# A helical minibinder against a monooxygenase family protein

The starting design is an 83-residue helical minibinder, and its target is an antibiotic biosynthesis monooxygenase family protein from Acidibrevibacterium fodinaquatile.

Target sequence: MFVVIFEVLPAPGQQETYLALAASLRGVLEGIAGFRSVERFAALARPGWLLSLSFWETEAALITWREQGDHQTAQMRGRWEIFSDYRLRVGRLAPAPGPRSLGLAMAEPGHELAPGGEAFESLYRPGHRVGLYPVAAMAAREGQMVEVLRDYGPKRRDEAPRR

Starting design: SEEEDEEERRRARRNLRRILKFMRGAIAAAKARGRDVDEVARKMAEGLLEEYEKNGVAEKLGVSPEALRREIERELEEMKRRR

Backbone model:
């Protein structure tokens, strides 16, 4: 099981446009063999930041999607100014921490996430939250370990798809 | 005011044009990969219209919800034919 952790800061006045575009692109995602799910969240500590969290059966499926989508992502930021910044991480769900691990934890409504990470709340399911944690804060006892395979943004391009 | 309403309509129209342009690229990519373009386009329209209903975009554009749905569906049909 693989995960894409896509954090996006929509440009001022463009959150509605970004969410509408993301909603329209869901149909393309659902047509990719190996796609499992996607959910979007709002960051609780960073005003304006959104998280798109998606799960994929195979790395090949998500690589194919990201290779096509990276050009469109660059255009949305630069030419179209729909968002100001982003960070995209590709990870593999792992039973234990590795060299480039992070923690991923989920909480149902009424339950609290452990401290030491950043919390996000679902835009679709009120009160459902996800937390992203540095390995040190997870202590390997809570949530799911994720081994980061790629980590890139508009400036950090070494691990971005090449096309 | 009428001036504020006109500006909101123009902004909503610009945003819809941007969204449709990005959707064109996505449909072309789906077609090139041999995916069910009709199903992809239908789901794209559903997603966009759900979000637009939530935010009252038809009212901002000065059109009925039915007219907006027809416009979006027409645009997506044209995109399927181009590639």
């Amino acid at each position: 099981m693989f995960v894409v952790i896509f954090e996006v800061l929509p440009a001022p006045g463009q959150q509605e446009t970004y969410l509408a575009l993301a909603a329209s692109l869901r149909g393309v995602l659902e047509g990719i063999a190996g796609f499992r799910s996607v959910e979007r969240f709002a960051a609780l500590a960073r005003p304006g930041w959104l998280l798109s969290l998606s799960f994929w059966e195979t790395e090949a499926a998500l690589i194919t999607w990201r290779e096509q989508g990276d050009h469109q992502t660059a255009q949305m930021r630069g030419r179209w100014e729909i968002f100001s910044d982003y960070r995209l991480r590709v990870g593999r769900l792992a039973p234990a921490p590795g060299p480039r691990s992070l923690g991923l934890a989920m909480a149902e409504p009424g339950h609290e996430l452990a401290p030491g990470g950043e919390a996000f709340e679902s835009l679709y399911r009120p009160g459902h939250r996800v937390g992203l944690y540095p390995v040190a804060a997870m202590a390997a006892r809570e949530g799911q370990m994720v081994e980061v395979l790629r980590d890139y943004g508009p400036k950090r391009r070494d691990e971005a798809p090449r096309r | 005011s009428e001036e504020e309403d006109e500006e909101e309509r123009r902004r909503a129209r610009r945003n819809l044009r941007r969204i449709l342009k990005f959707m064109r690229g996505a449909i072309a990519a789906a077609k090139a990969r041999g995916r069910d373009v009709d199903e992809v386009a239908r789901k794209m329209a559903e997603g966009l219209l759900e979000e637009y209903e939530k935010n009252g975009v038809a009212e901002k554009l000065g059109v009925s919800p039915e007219a907006l749905r027809r416009e979006i569906e027409r645009e997506l049909e044209e995109m399927k034919r181009r590639r």

The binder's first helix sets Phe22 among the target's Leu21, Met76 and Trp80. Its second helix runs along the target's helical stretch from Glu16 to Glu30, and Arg35, in the connecting loop, reaches target Val28. Every structure and outcome here is computed, and none comes from a binding measurement. Each mutant is built from and compared with the incumbent, the best design so far.

## 1. K43M

What does K43M do in the binder's second helix?

Result: Predicted binding is much weaker. Lys43 lies against target Gly27 and forms a salt bridge with Glu30. Methionine has similar reach but no charge, so losing that bridge is a likely cause, although the mutant has no reliable pose to inspect.

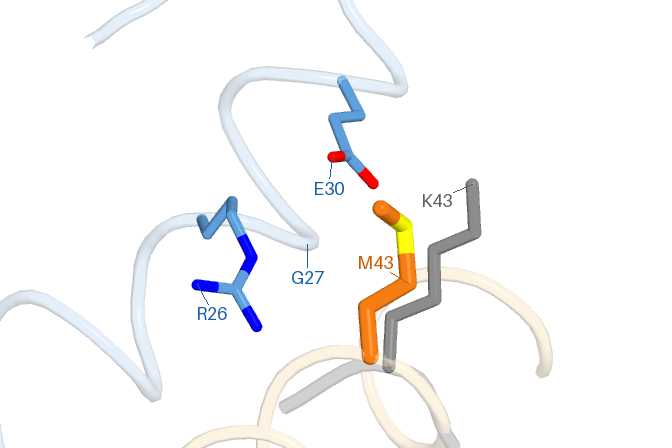
K43M, overlaid on the earlier design's pose near target Gly27 and Glu30, with the old side chain gray, the new one orange and target residues blue. These views use one predicted model apiece and draw its polar contacts as dashes; a bond that most other predictions lack is treated as absent in the text.

## 2. F22M and M44L

How do F22M and M44L, one in each main helix, fare together?

Result: The modelled interaction gets weaker. Phe22 fills a largely hydrophobic patch on the target, while Met44 meets target Ser24 and Val28. Losing the aromatic ring may matter, but the mutant's placement is uncertain and neither substitution is isolated.

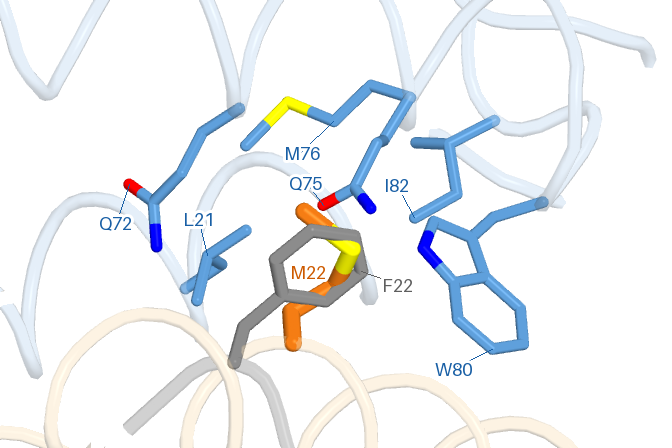
F22M beside target Leu21, Met76, Trp80 and Ile82.

## 3. F22W and A29K

What follows from F22W and A29K in the first helix?

Result: Predicted affinity is lower. Trp22 gains the target's Leu25 and Gln72 but gives up Gln75 and Ile82. Lys29, like the alanine, only grazes target Gln68. Binder Arg18 loses its hydrogen bond to Gln14 and Leu48 leaves Ala20, suggesting that the extra bulk shifts the binder.

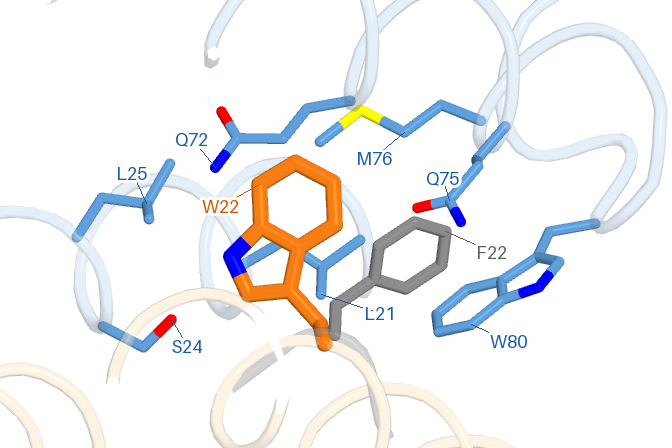
F22W among target Leu21, Leu25, Gln72, Met76 and Trp80.

## 4. R33T and G47I

How does the binder respond to R33T with G47I?

Result: The pair is predicted to be strongly deleterious, and no dependable pose emerges. Arg33 rests on target Gln68, which threonine may not reach. Gly47 skims target Ala23 and Ser24, where isoleucine may lack room. Either could be responsible.

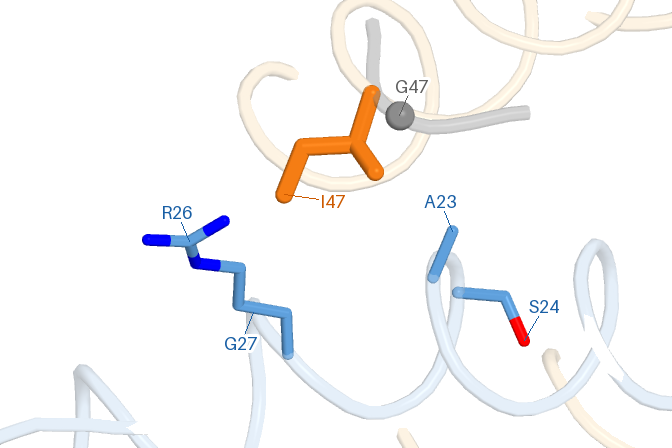
G47I opposite target Ala23 and Ser24.

## 5. A26S

What comes of adding a hydroxyl to the first helix with A26S?

Result: Predicted binding is stronger. Ala26 only brushes the target's Leu25, Val28 and Gln72, whereas Ser26 hydrogen-bonds to Gln72, plausibly adding a polar contact with little bulk. Binder Arg18 also gains a bond to the backbone of target Trp80. This mutant becomes the incumbent.

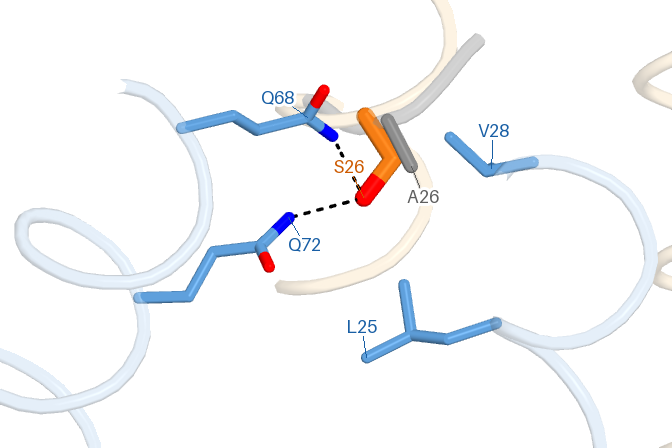
A26S near target Leu25, Val28 and Gln72.

## 6. L48M and E51D

What is the effect of L48M and E51D in the second helix?

Result: Predicted affinity is far lower. Leu48 and Glu51 both cover target Ala20, and Glu51 also meets Leu19. A more flexible residue and a shorter one might cover this surface poorly, but without a trustworthy pose that remains a guess.

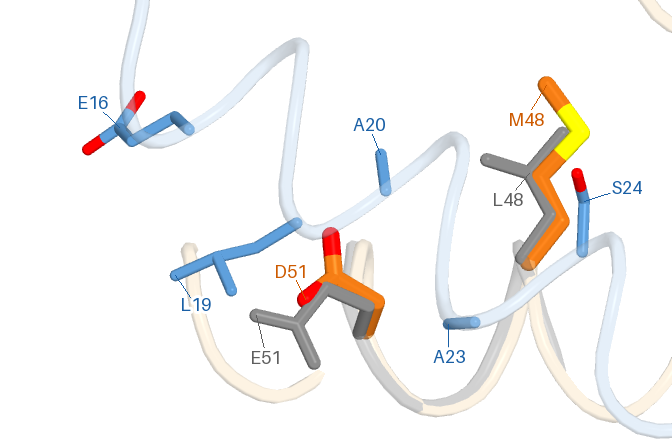
L48M and E51D near target Leu19, Ala20 and Ser24.

## 7. K21A

What happens when K21A shortens a first-helix side chain?

Result: The substitution is predicted to be neutral. It removes a positive charge close to target Arg79, and Ala21 still touches Trp80. That repulsion apparently costs little, and the incumbent keeps Lys21.

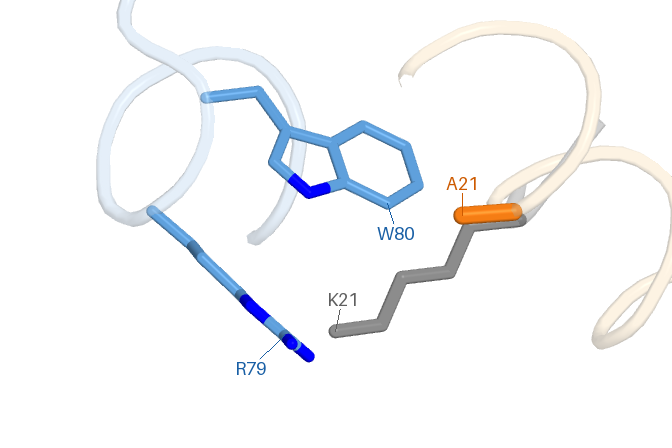
K21A beside target Arg79 and Trp80.

## 8. L48I and E51N

How do L48I and E51N compare with the incumbent?

Result: The modelled interaction gets much weaker. Ile48 touches target Ser24 instead of Ala20, and Asn51 keeps Ala20 but loses Leu19. Binder Tyr52 also leaves Ala20 and Met23 leaves Ser24. Thinner packing around this target helix may explain the drop.

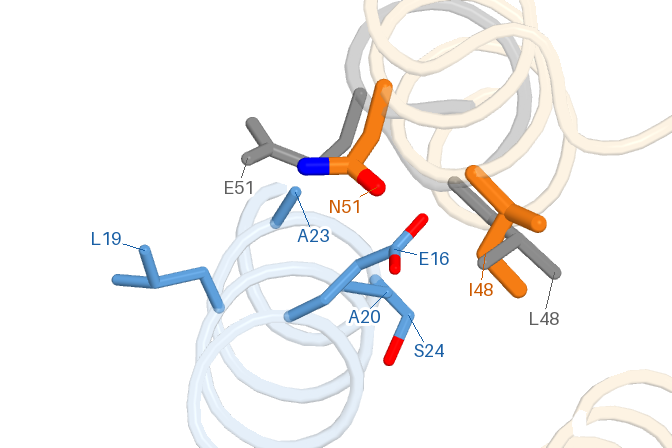
L48I and E51N facing target Leu19, Ala20 and Ser24.

## 9. M44F

What does an aromatic ring do in M44F?

Result: It is predicted to be very harmful. In the incumbent, Met44 touches target Ser24, and Phe44 adds Leu25 and Val28. However, binder Arg35 loses its backbone hydrogen bond and packing at Val28, and Met23 leaves Ser24. The ring seems to gain contacts at its neighbours' expense.

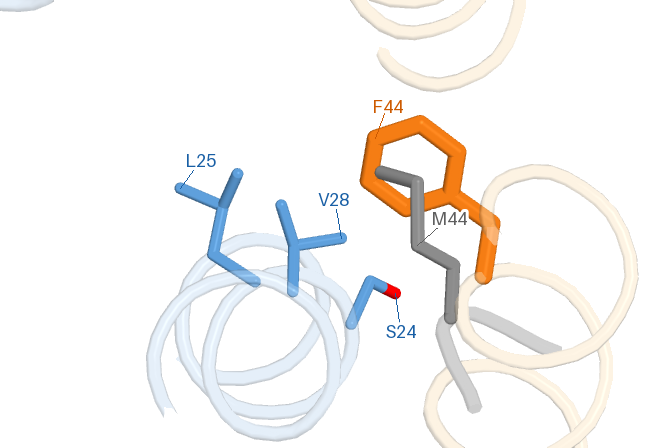
M44F against target Ser24, Leu25 and Val28.

## 10. R35K and N55D

What do R35K in the loop and N55D in the second helix bring?

Result: Predicted binding is far weaker. Arg35 bonds to the backbone of target Val28 and rests on Gly31, while Lys35 holds no lasting contact. Asn55 lies against target Glu16, so Asp55 brings like charges together. Binder Arg18 also leaves Trp80. Repulsion and lost contacts may both contribute.

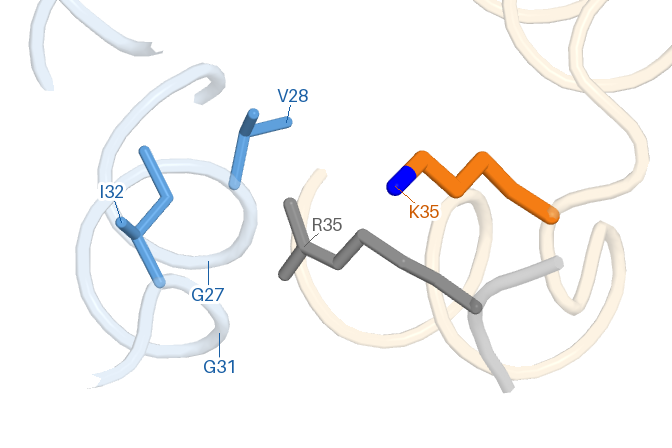
R35K near target Val28 and Gly31.

## 11. I19E and F22L

How does the first helix take I19E with F22L?

Result: Predicted affinity drops sharply, and the binder cannot be placed with confidence. Ile19 and Phe22 both contact target Leu21. Putting a charge beside that greasy surface while removing the ring probably undermines the hydrophobic packing.

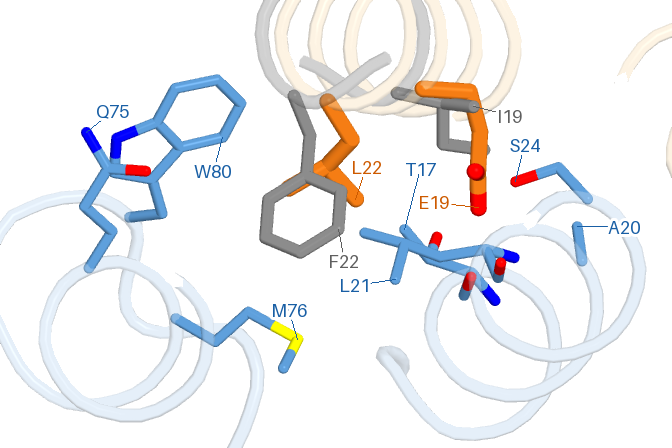
I19E and F22L, overlaid on the earlier design's pose near target Thr17, Leu21, Met76 and Trp80.

## 12. K43N and E51R

What happens with K43N and E51R, both in the second helix?

Result: Together they are predicted to be highly deleterious. Asn43 stays on target Gly27 but loses the salt bridge to Glu30. Arg51 forms a new one with target Glu16 and adds Ala23, yet binder Arg35 loses its bond to Val28. As with K43M, the missing Glu30 bridge is a suspect.

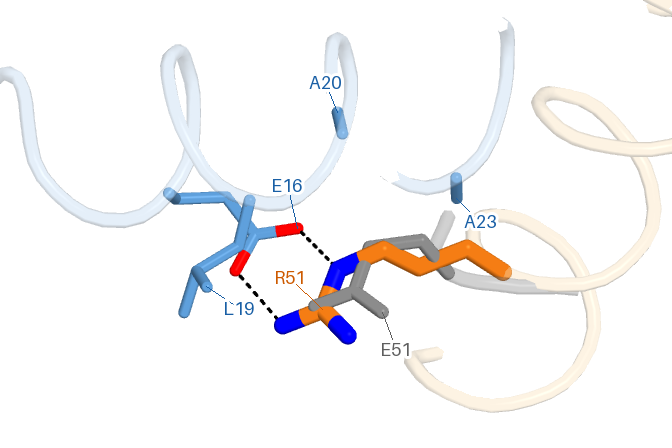
E51R beside target Glu16, Leu19, Ala20 and Ala23.

## 13. I19H

What does I19H do by itself?

Result: The modelled interaction gets weaker. His19 keeps the isoleucine's contacts with target Thr17 and Leu21 and adds a hydrogen bond to the Thr17 backbone. Binder Met23 loses Ser24, though, and Glu51 loses Leu19. An aliphatic side chain seems to fit here better than a polar ring.

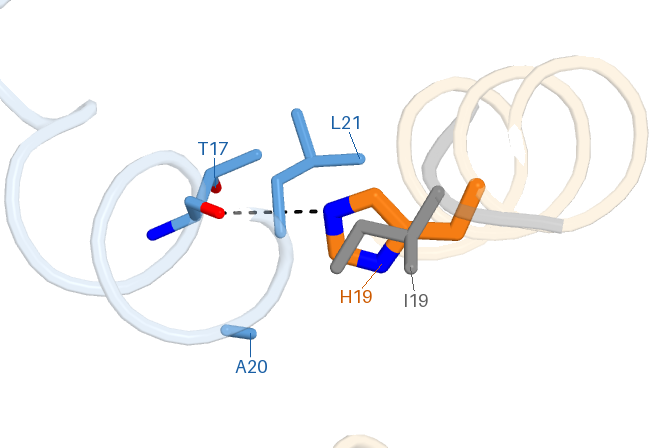
I19H near target Thr17, Ala20 and Leu21.

## 14. R18S and E51K

How does the combination of R18S and E51K fare?

Result: Predicted binding is much weaker. Arg18 lies on target Trp80 and bonds to its backbone, whereas Ser18 hardly reaches it. Lys51 retains target Leu19 and Ala20 and adds Ala23, while binder Arg35 loses packing on Val28 and Gly31. The contacts do not single out either substitution.

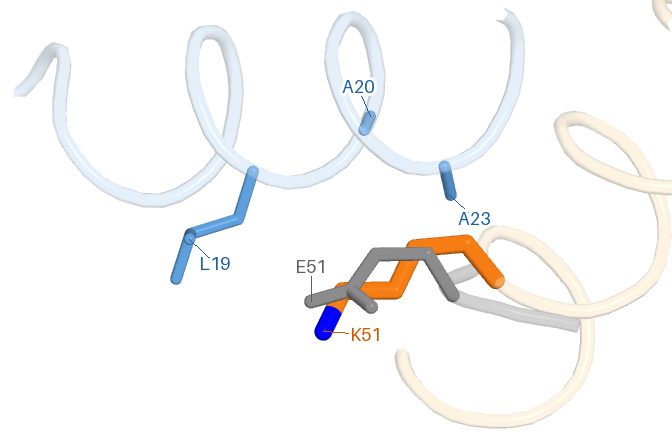
E51K facing target Leu19, Ala20 and Ala23.

## 15. R18A and M44N

What follows from R18A together with M44N?

Result: Predicted affinity is higher. Ala18 gives up target Trp80, and binder Ser26 loses its bond to Gln72. But where Met44 simply touches target Ser24, Asn44 hydrogen-bonds to the backbone of Ser24, Arg26, Gly27 and Val28. Binder Val40 also settles onto Gly27 and Val28. A compact amide matching the target's backbone is a plausible reason, though it is not tested alone. Both substitutions enter the incumbent.

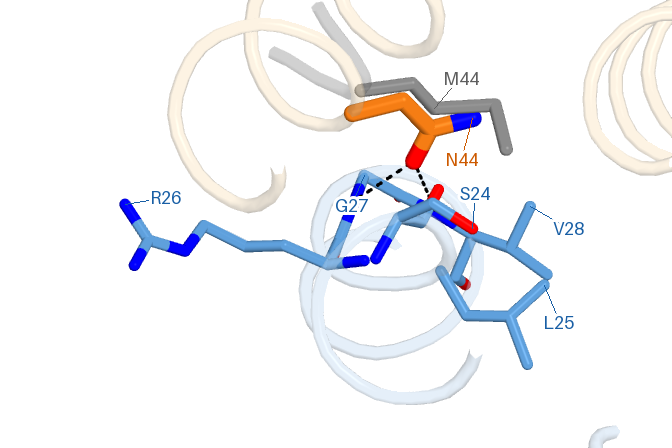
M44N alongside target Ser24, Leu25, Arg26, Gly27 and Val28.

## 16. S26A and R35L

What do S26A, a return to the starting residue, and R35L do?

Result: The pair is predicted to be beneficial. Ser26 now only skims the target, while Ala26 packs against its Val28. Leu35 gives up the arginine's backbone bonds to target Gly27 and Val28 but keeps Gly31, perhaps affordable because Asn44 binds that backbone. Binder Ala18, Ala29 and Arg33 gain packing on target Met76, Gln68 and Thr64, respectively. Both substitutions are kept, with their shares unresolved.

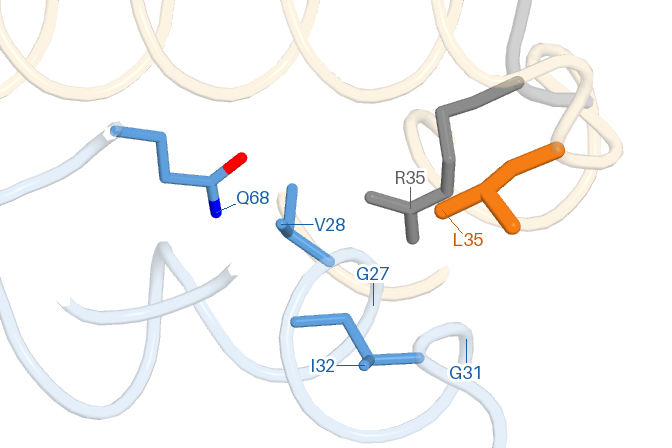
R35L near target Gly27, Val28 and Gly31.

## What this target wants

The best design overall is this last mutant, which differs from the start by R18A, R35L and M44N. Its predicted binding is far stronger, and its interface is modelled with confidence.

Final design: SEEEDEEERRRARRNLRAILKFMRGAIAAAKARGLDVDEVARKNAEGLLEEYEKNGVAEKLGVSPEALRREIERELEEMKRRR

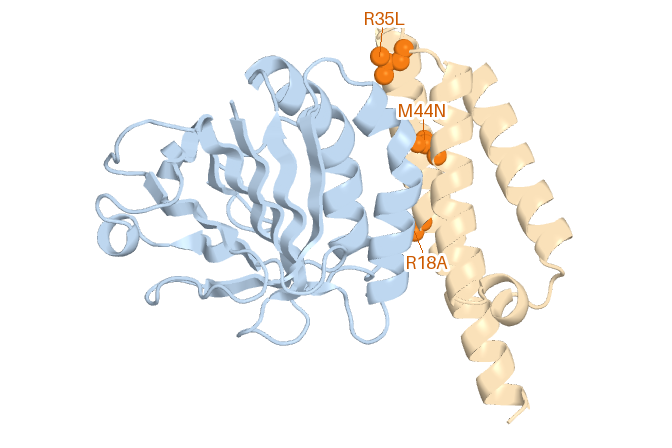
The final complex, with the target pale blue, the binder pale orange and side chains that differ from the start as orange spheres.

The predictions favor a hydrophobic centre, with binder Ile19 and Phe22 against target Leu21 and the ring also reaching Leu25 and Met76. On the second helix they favor Asn44, a compact polar residue bonding to the target backbone between Ser24 and Val28, and Lys43 paired with target Glu30. Binder Leu48 and Glu51 cover target Ala20, and every mutant altering them fares much worse, though always with paired substitutions.

The predictions allow alanine at binder position 21 and, alongside Asn44, alanine at 18 and leucine at 35. Small residues suit position 26. They argue against an aromatic ring at 44, polar residues at 19, losing the charge at 43 and, less certainly, an acid at 55 beside target Glu16. A new hydrogen bond or salt bridge does not by itself ensure stronger predicted binding, especially when neighbouring contacts are lost.